# Designing a minibinder for a Bacteroidota MPN domain

The target was an MPN domain-containing protein from Bacteroidota, possibly just one domain of it.

Target sequence: MDAKVIFQVALGCHASSIVLAHNHPSGNLEPSKADKDLTVKFKQIGQLLDCPVLDHLILVPDADCYTSFADSGIL

Starting minibinder: SLRLLRKRLRKLIAKYFNTFLKMLNDYYEEYEASNFFSASGDVYALPFNDKGEIVYPPFSDYKPKSKYAKKFKKLLKKISKTMKKIKKLQ

All structures and binding outcomes here were computed, and none has been checked by experiment.

## The first helix and the loops beside the strand

The first mutant paired K7->R with F17->Q, and was predicted to be a far worse binder than the starting design. The binder's K7 had only grazed target Y66, while its F17 had rested against target A21 and L59. The mutant could not be placed reliably on the target. Putting a polar glutamine on that hydrophobic patch was the likelier cause, though neither substitution was tested alone.

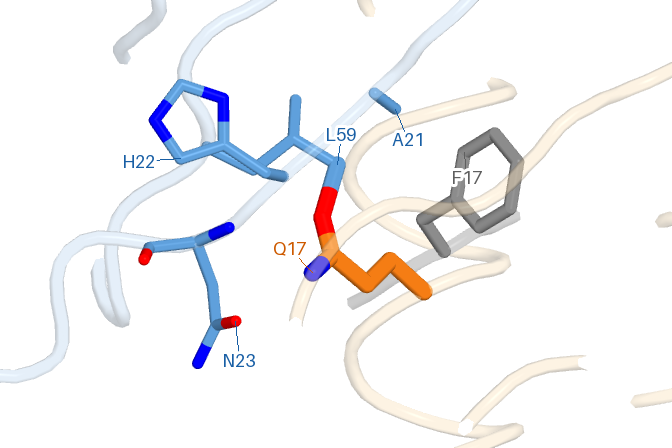
F17->Q near target A21, H22, N23 and L59, with the old side chain in gray, the new one in orange and target residues in blue. Throughout, dashed lines are the polar contacts of just the one model drawn; only those that persist from model to model count as bonds in the text.

Modelled next were F37->V and N49->Q, which appeared to impair binding severely. The binder's F37, in the second helix, had brushed target N23, and its loop residue N49 had made a backbone-mediated hydrogen bond to target S16. No dependable complex emerged, so the contacts could not show which substitution mattered.

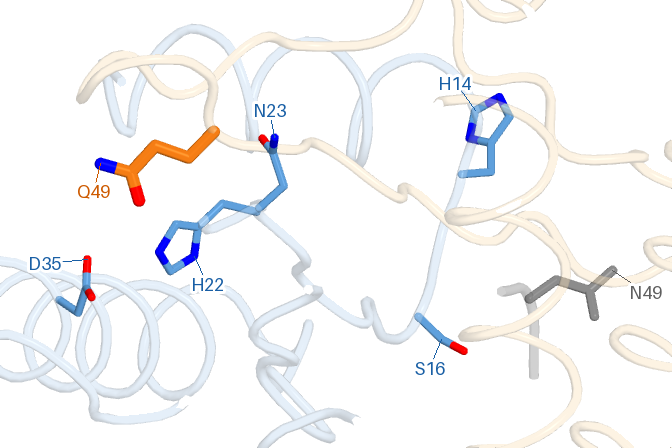
N49->Q laid onto the earlier design's pose, with target H14, S16 and nearby residues.

The mutant with R10->H and V43->L was predicted to bind about as strongly as the starting design. In the first helix, H10 stayed against target L57 and Y66, giving up target D71 for a hydrogen bond to target D55. Just before the binder's strand, L43 kept target M1 and L20, left H22, and reached I6, L38, F42 and H56. The wider reach brought no net gain, and the starting design stayed.

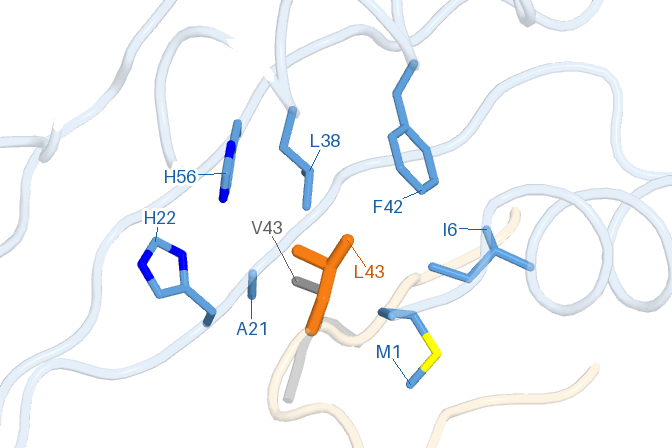
V43->L with target M1, I6, L38, F42 and H56.

## Along the paired strand

Together, L46->K and D50->F lowered predicted affinity sharply. The binder's L46 had paired its backbone with target V19, and loop residue D50 had made a backbone hydrogen bond to target S16. The mutant's position on the target was uncertain. A charge beside a hydrophobic valine may have been costly, as may a bulky ring in a polar loop.

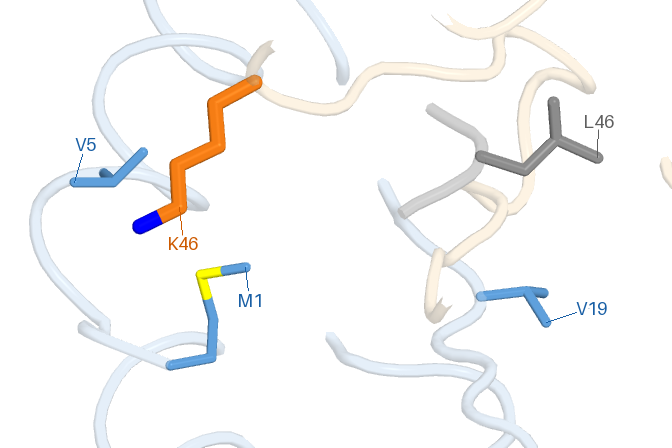
L46->K laid onto the earlier design's pose, with target M1, V5 and V19.

K11->T with F48->I gave what was probably a worse binder, according to the prediction. The binder's T11 formed a hydrogen bond to target Y66, which lysine had scarcely reached. On the strand, I48 preserved the backbone pairing with target S16 and S17 but lost phenylalanine's contact with target V19. This suggested that the ring contributed something beyond the pairing.

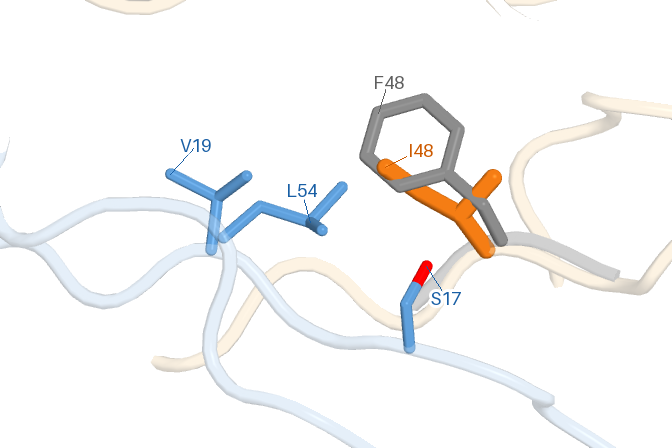
F48->I with target S17, V19 and L54.

Modelling P47->M with M83->R indicated enhanced binding, and this mutant became the best design so far. The binder's P47 had touched target C13, whereas M47 spread across target V9, A10, A15 and I18. In the third helix, R83 only skimmed target S17 and L54, the latter formerly methionine's partner, and the binder's F48 switched from target V19 to L54.

M47 was the more plausible source of the gain, although it was not isolated. Methionine is long and flexible enough to fill a hydrophobic groove, and it suits a strand better than proline does.

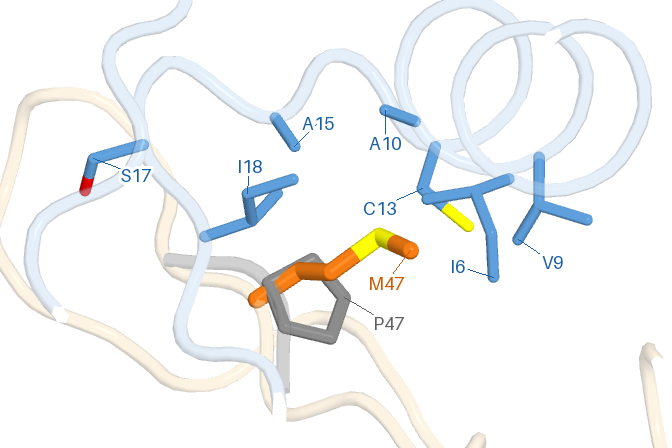
P47->M with target V9, A10, C13, A15 and I18.

## The ends of the strand and their neighbours

The mutant combining A14->D, V43->I and Y44->V was expected to bind far less strongly than the best design so far. The binder's D14 still lay against target Y66, I43 added target H22 to M1 and L20, and V44 kept the backbone pairing with target A21. The binder's L21 lost target N23. These small shifts hardly explained the drop, but pressing a charged aspartate against an aromatic ring could have been expensive.

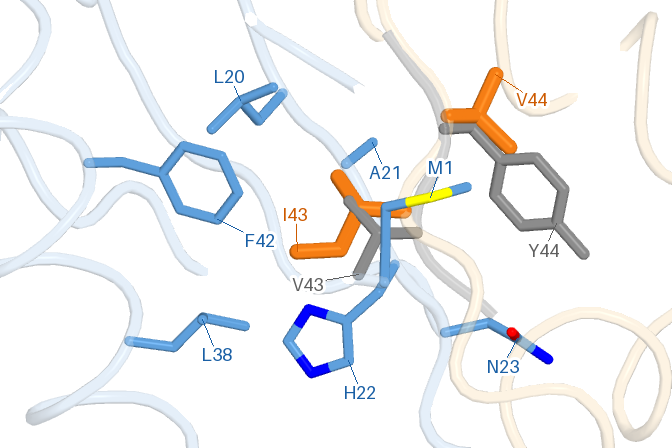
V43->I and Y44->V with target M1, L20, A21 and H22.

Y44->V and N49->D left predicted affinity about unchanged, and were not carried forward. The binder's V44 added side-chain contact with target A21 to its backbone pairing, and D49 retained the hydrogen bond to target S16. Elsewhere, gains and losses were mixed. Valine, a natural strand former, seemed tolerated at 44, making it an unlikely sole cause of the previous drop.

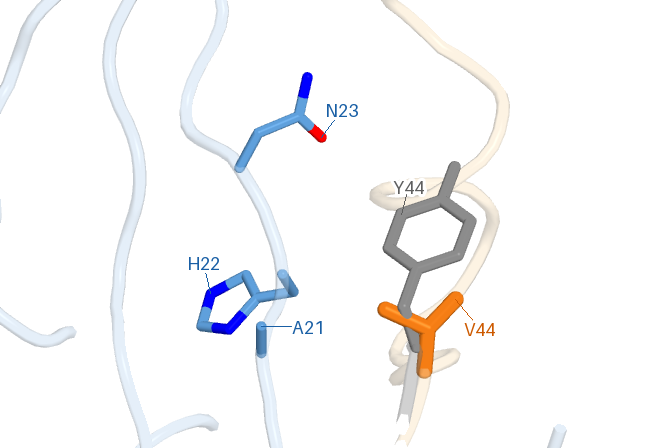
Y44->V with target A21, H22 and N23.

The prediction for S40->I with F48->Y was a worse binder. The binder's S40, in a loop, had made no lasting contact, while I40 reached target V5 and I6. Its Y48 kept the same ties to target S16, S17 and L54 as phenylalanine. The contacts did not account for the decline, though a hydroxyl beside the target's leucine might have been unfavorable.

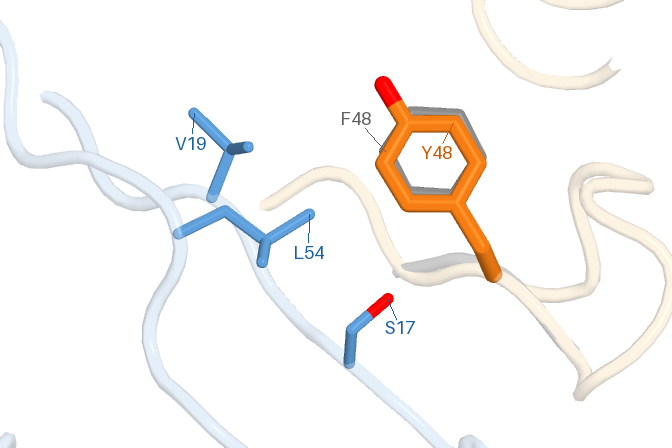
F48->Y with target S17, V19 and L54.

## The helix face and the middle of the strand

When R10->S, I13->M and V55->Y were modelled together, binding appeared heavily impaired. In the best design so far, the binder's R10 formed a salt bridge with target D55 and contacted target Y66 and S68. Serine kept Y66 but offered D55 only a hydrogen bond and lost S68. The binder's M13 held target V19 but lost L57, and its loop residue Y55 held target C13 but lost A15. Every site gave something up, so the cost may have been shared.

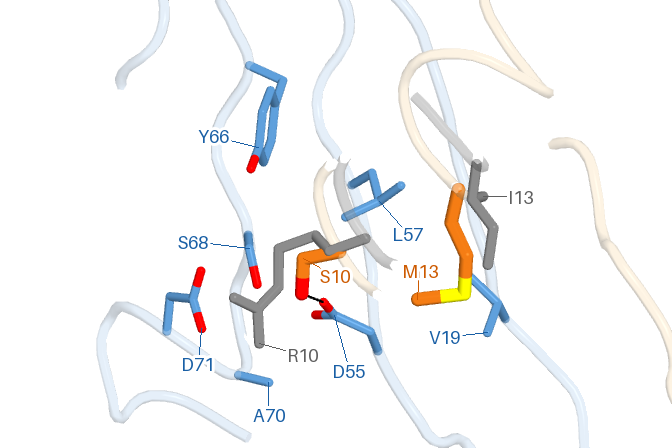
R10->S and I13->M with target V19, D55, L57, Y66 and S68.

The mutant carrying D42->N, A45->R and L46->I was computed to bind about as strongly as the best design so far, and was set aside. The binder's N42 stayed marginal, near target A21 and H22. Its R45 reached target I6, where alanine had merely brushed target V19 and L20. Its I46 kept the backbone pairing with target V19 and added side-chain contact, suggesting that another sizeable aliphatic residue could serve there.

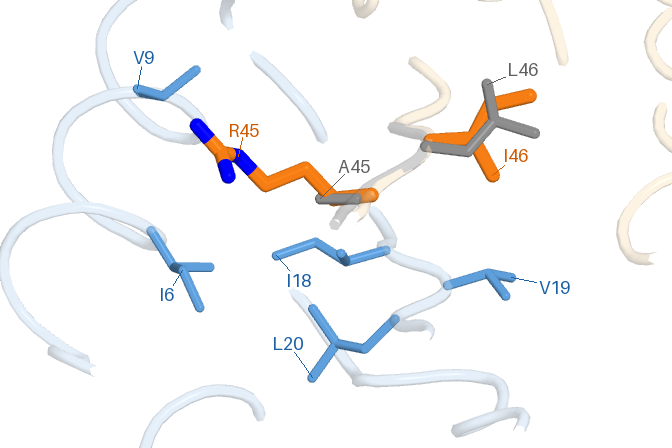
L46->I and A45->R with target I6, V9, I18, V19 and L20.

M47->R and F48->Y cut predicted affinity steeply. The binder's M47 had covered target V9, A10, A15 and I18, with F48 beside target L54, but this mutant had no trustworthy binding arrangement. Y48 had already appeared in a milder decline with the strand still paired. That pointed toward arginine, whose charge would be poorly accommodated in the hydrophobic groove.

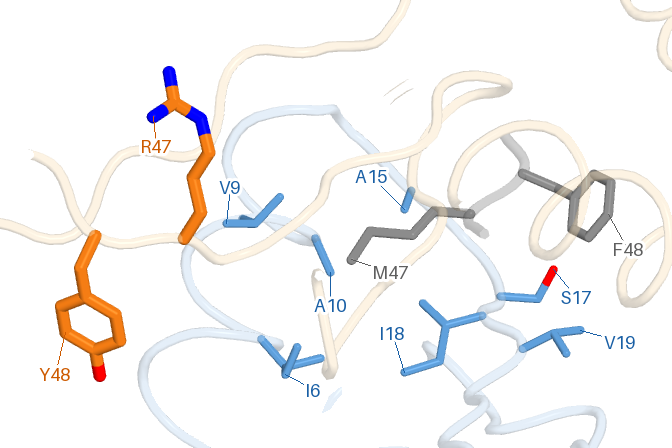
M47->R and F48->Y laid onto the earlier design's pose, with target V9, A10, A15 and I18.

L21->F with F48->I was forecast to make a worse binder. In the binder's first helix, F21 kept leucine's contact with target N23 and added target L59. Its I48 again preserved the backbone pairing but lost a hydrophobic partner, this time target L54. Both I48 mutants had declined, consistent with isoleucine being too short to replace the ring.

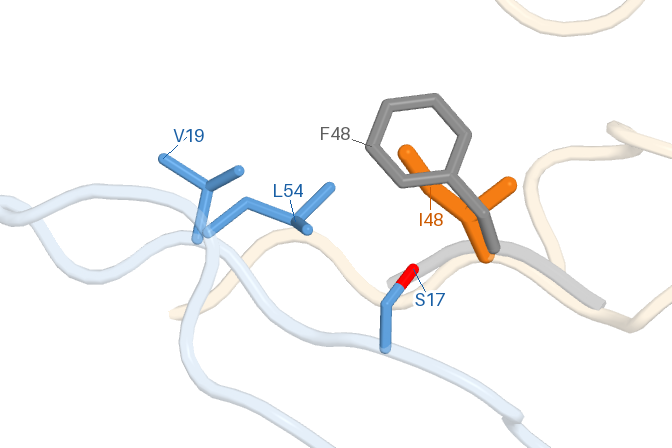
F48->I with target S17, V19 and L54.

In the model of K11->D with L46->A, binding appeared greatly weakened. The binder's D11 went from lysine's glancing touch to close contact and hydrogen bonds with target Y66, and A46 remained paired with target V19. However, the binder's F48 lost target L54 and its L21 lost target N23. Alanine may have left too little bulk at 46, or the charge reversal at 11 may have hurt. As with T11, hydrogen bonding to the target's tyrosine did not ensure a gain.

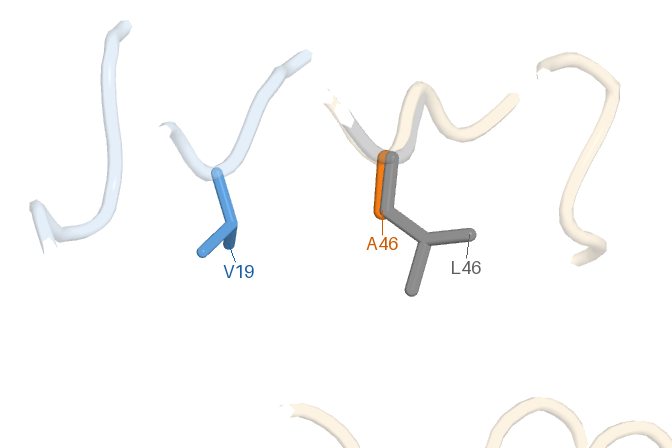
L46->A with target V19.

## The loop leading into the strand

The mutant with V43->I, Y44->V and F72->M was predicted to bind more strongly, and became the best design so far. The binder's I43 kept target L20 and traded M1 for H22 and L38, while V44 both paired with and nestled against target A21. The binder's F37 settled onto target H22, N23 and L59, although its L21 lost target N23 and its F48 lost one hydrogen bond to target S16. Position 72, in the third helix, had no persistent target contact before or after.

The smaller residue at 44 may have made room for F37, though an indirect effect of M72 could not be excluded. Since I43 and V44 had also been in the much poorer mutant with A14->D, that aspartate now looked the likely cause of the earlier drop.

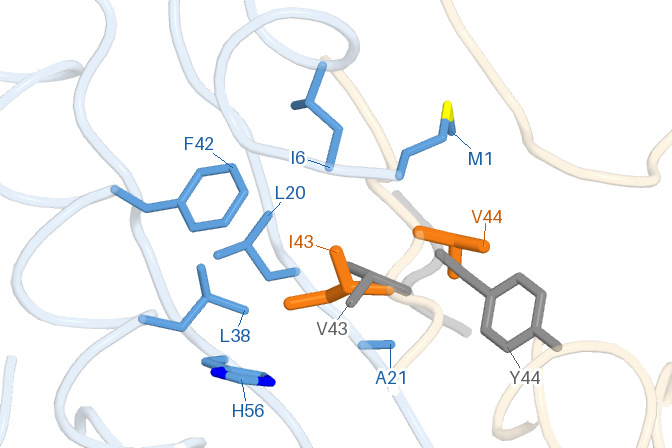
V43->I and Y44->V with target M1, L20, A21 and L38.

L21->F and I43->L lowered predicted affinity and were not kept. The binder's F21 added target N23 to L59, and its L43 kept target L20 and L38 while trading H22 for M1 and F42. Meanwhile, the binder's F37 lost target H22 and N23. Leucine at 43 had appeared in a neutral mutant, whereas both F21 mutants declined, so the larger ring may have crowded this region.

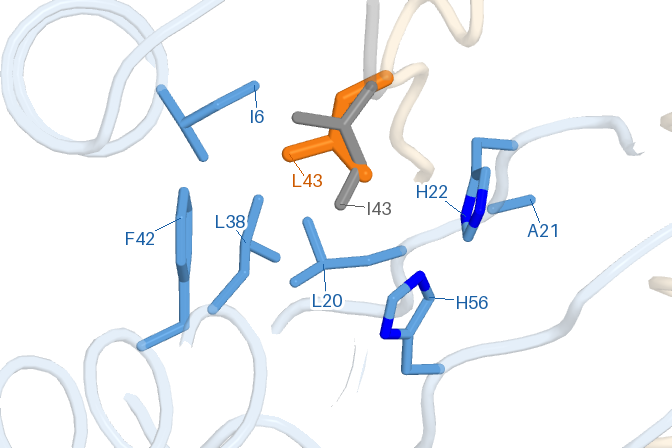
I43->L with target L20, H22, L38 and F42.

## What this target wants from a binder

The best design overall carried V43->I, Y44->V, P47->M, F72->M and M83->R. It was predicted to bind far better than the start, with a confidently modelled interface.

Final sequence: SLRLLRKRLRKLIAKYFNTFLKMLNDYYEEYEASNFFSASGDIVALMFNDKGEIVYPPFSDYKPKSKYAKKMKKLLKKISKTRKKIKKLQ

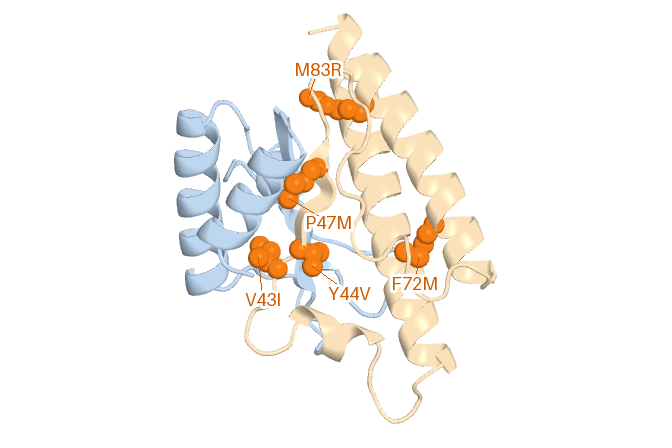
The final complex, with the target in pale blue, the binder in pale orange and side chains that differ from the start as orange spheres.

Because substitutions came in groups, individual preferences remained inferences. The predictions favored a binder strand with positions 44, 46 and 48 paired to the backbone of target A21, V19 and S16/S17. Its side chains were best kept hydrophobic: valine at 44, leucine or isoleucine at 46, methionine at 47 for the groove around target V9, A10 and I18, and phenylalanine at 48 beside target L54. Just ahead of the strand, isoleucine at 43 suited target L20, H22 and L38.

On the binder's helices, the predictions favored arginine at 10 near target D55 and D71, with histidine apparently tolerated. They also favored isoleucine at 13 against target V19 and L57, alanine at 14 against target Y66, and F17, L21 and F37 around target L59. After the strand, binder N49 and D50 hydrogen-bonded to target S16, while binder V55 and Y56 covered target C13.

The predictions argued against charges at binder positions 14, 46 and 47, glutamine at 17, alanine at 46, phenylalanine at 21, and isoleucine or tyrosine at 48. Intact backbone pairing and extra contacts were not enough by themselves, and the favored designs also matched the target's hydrophobic patches with nonpolar side chains of suitable size.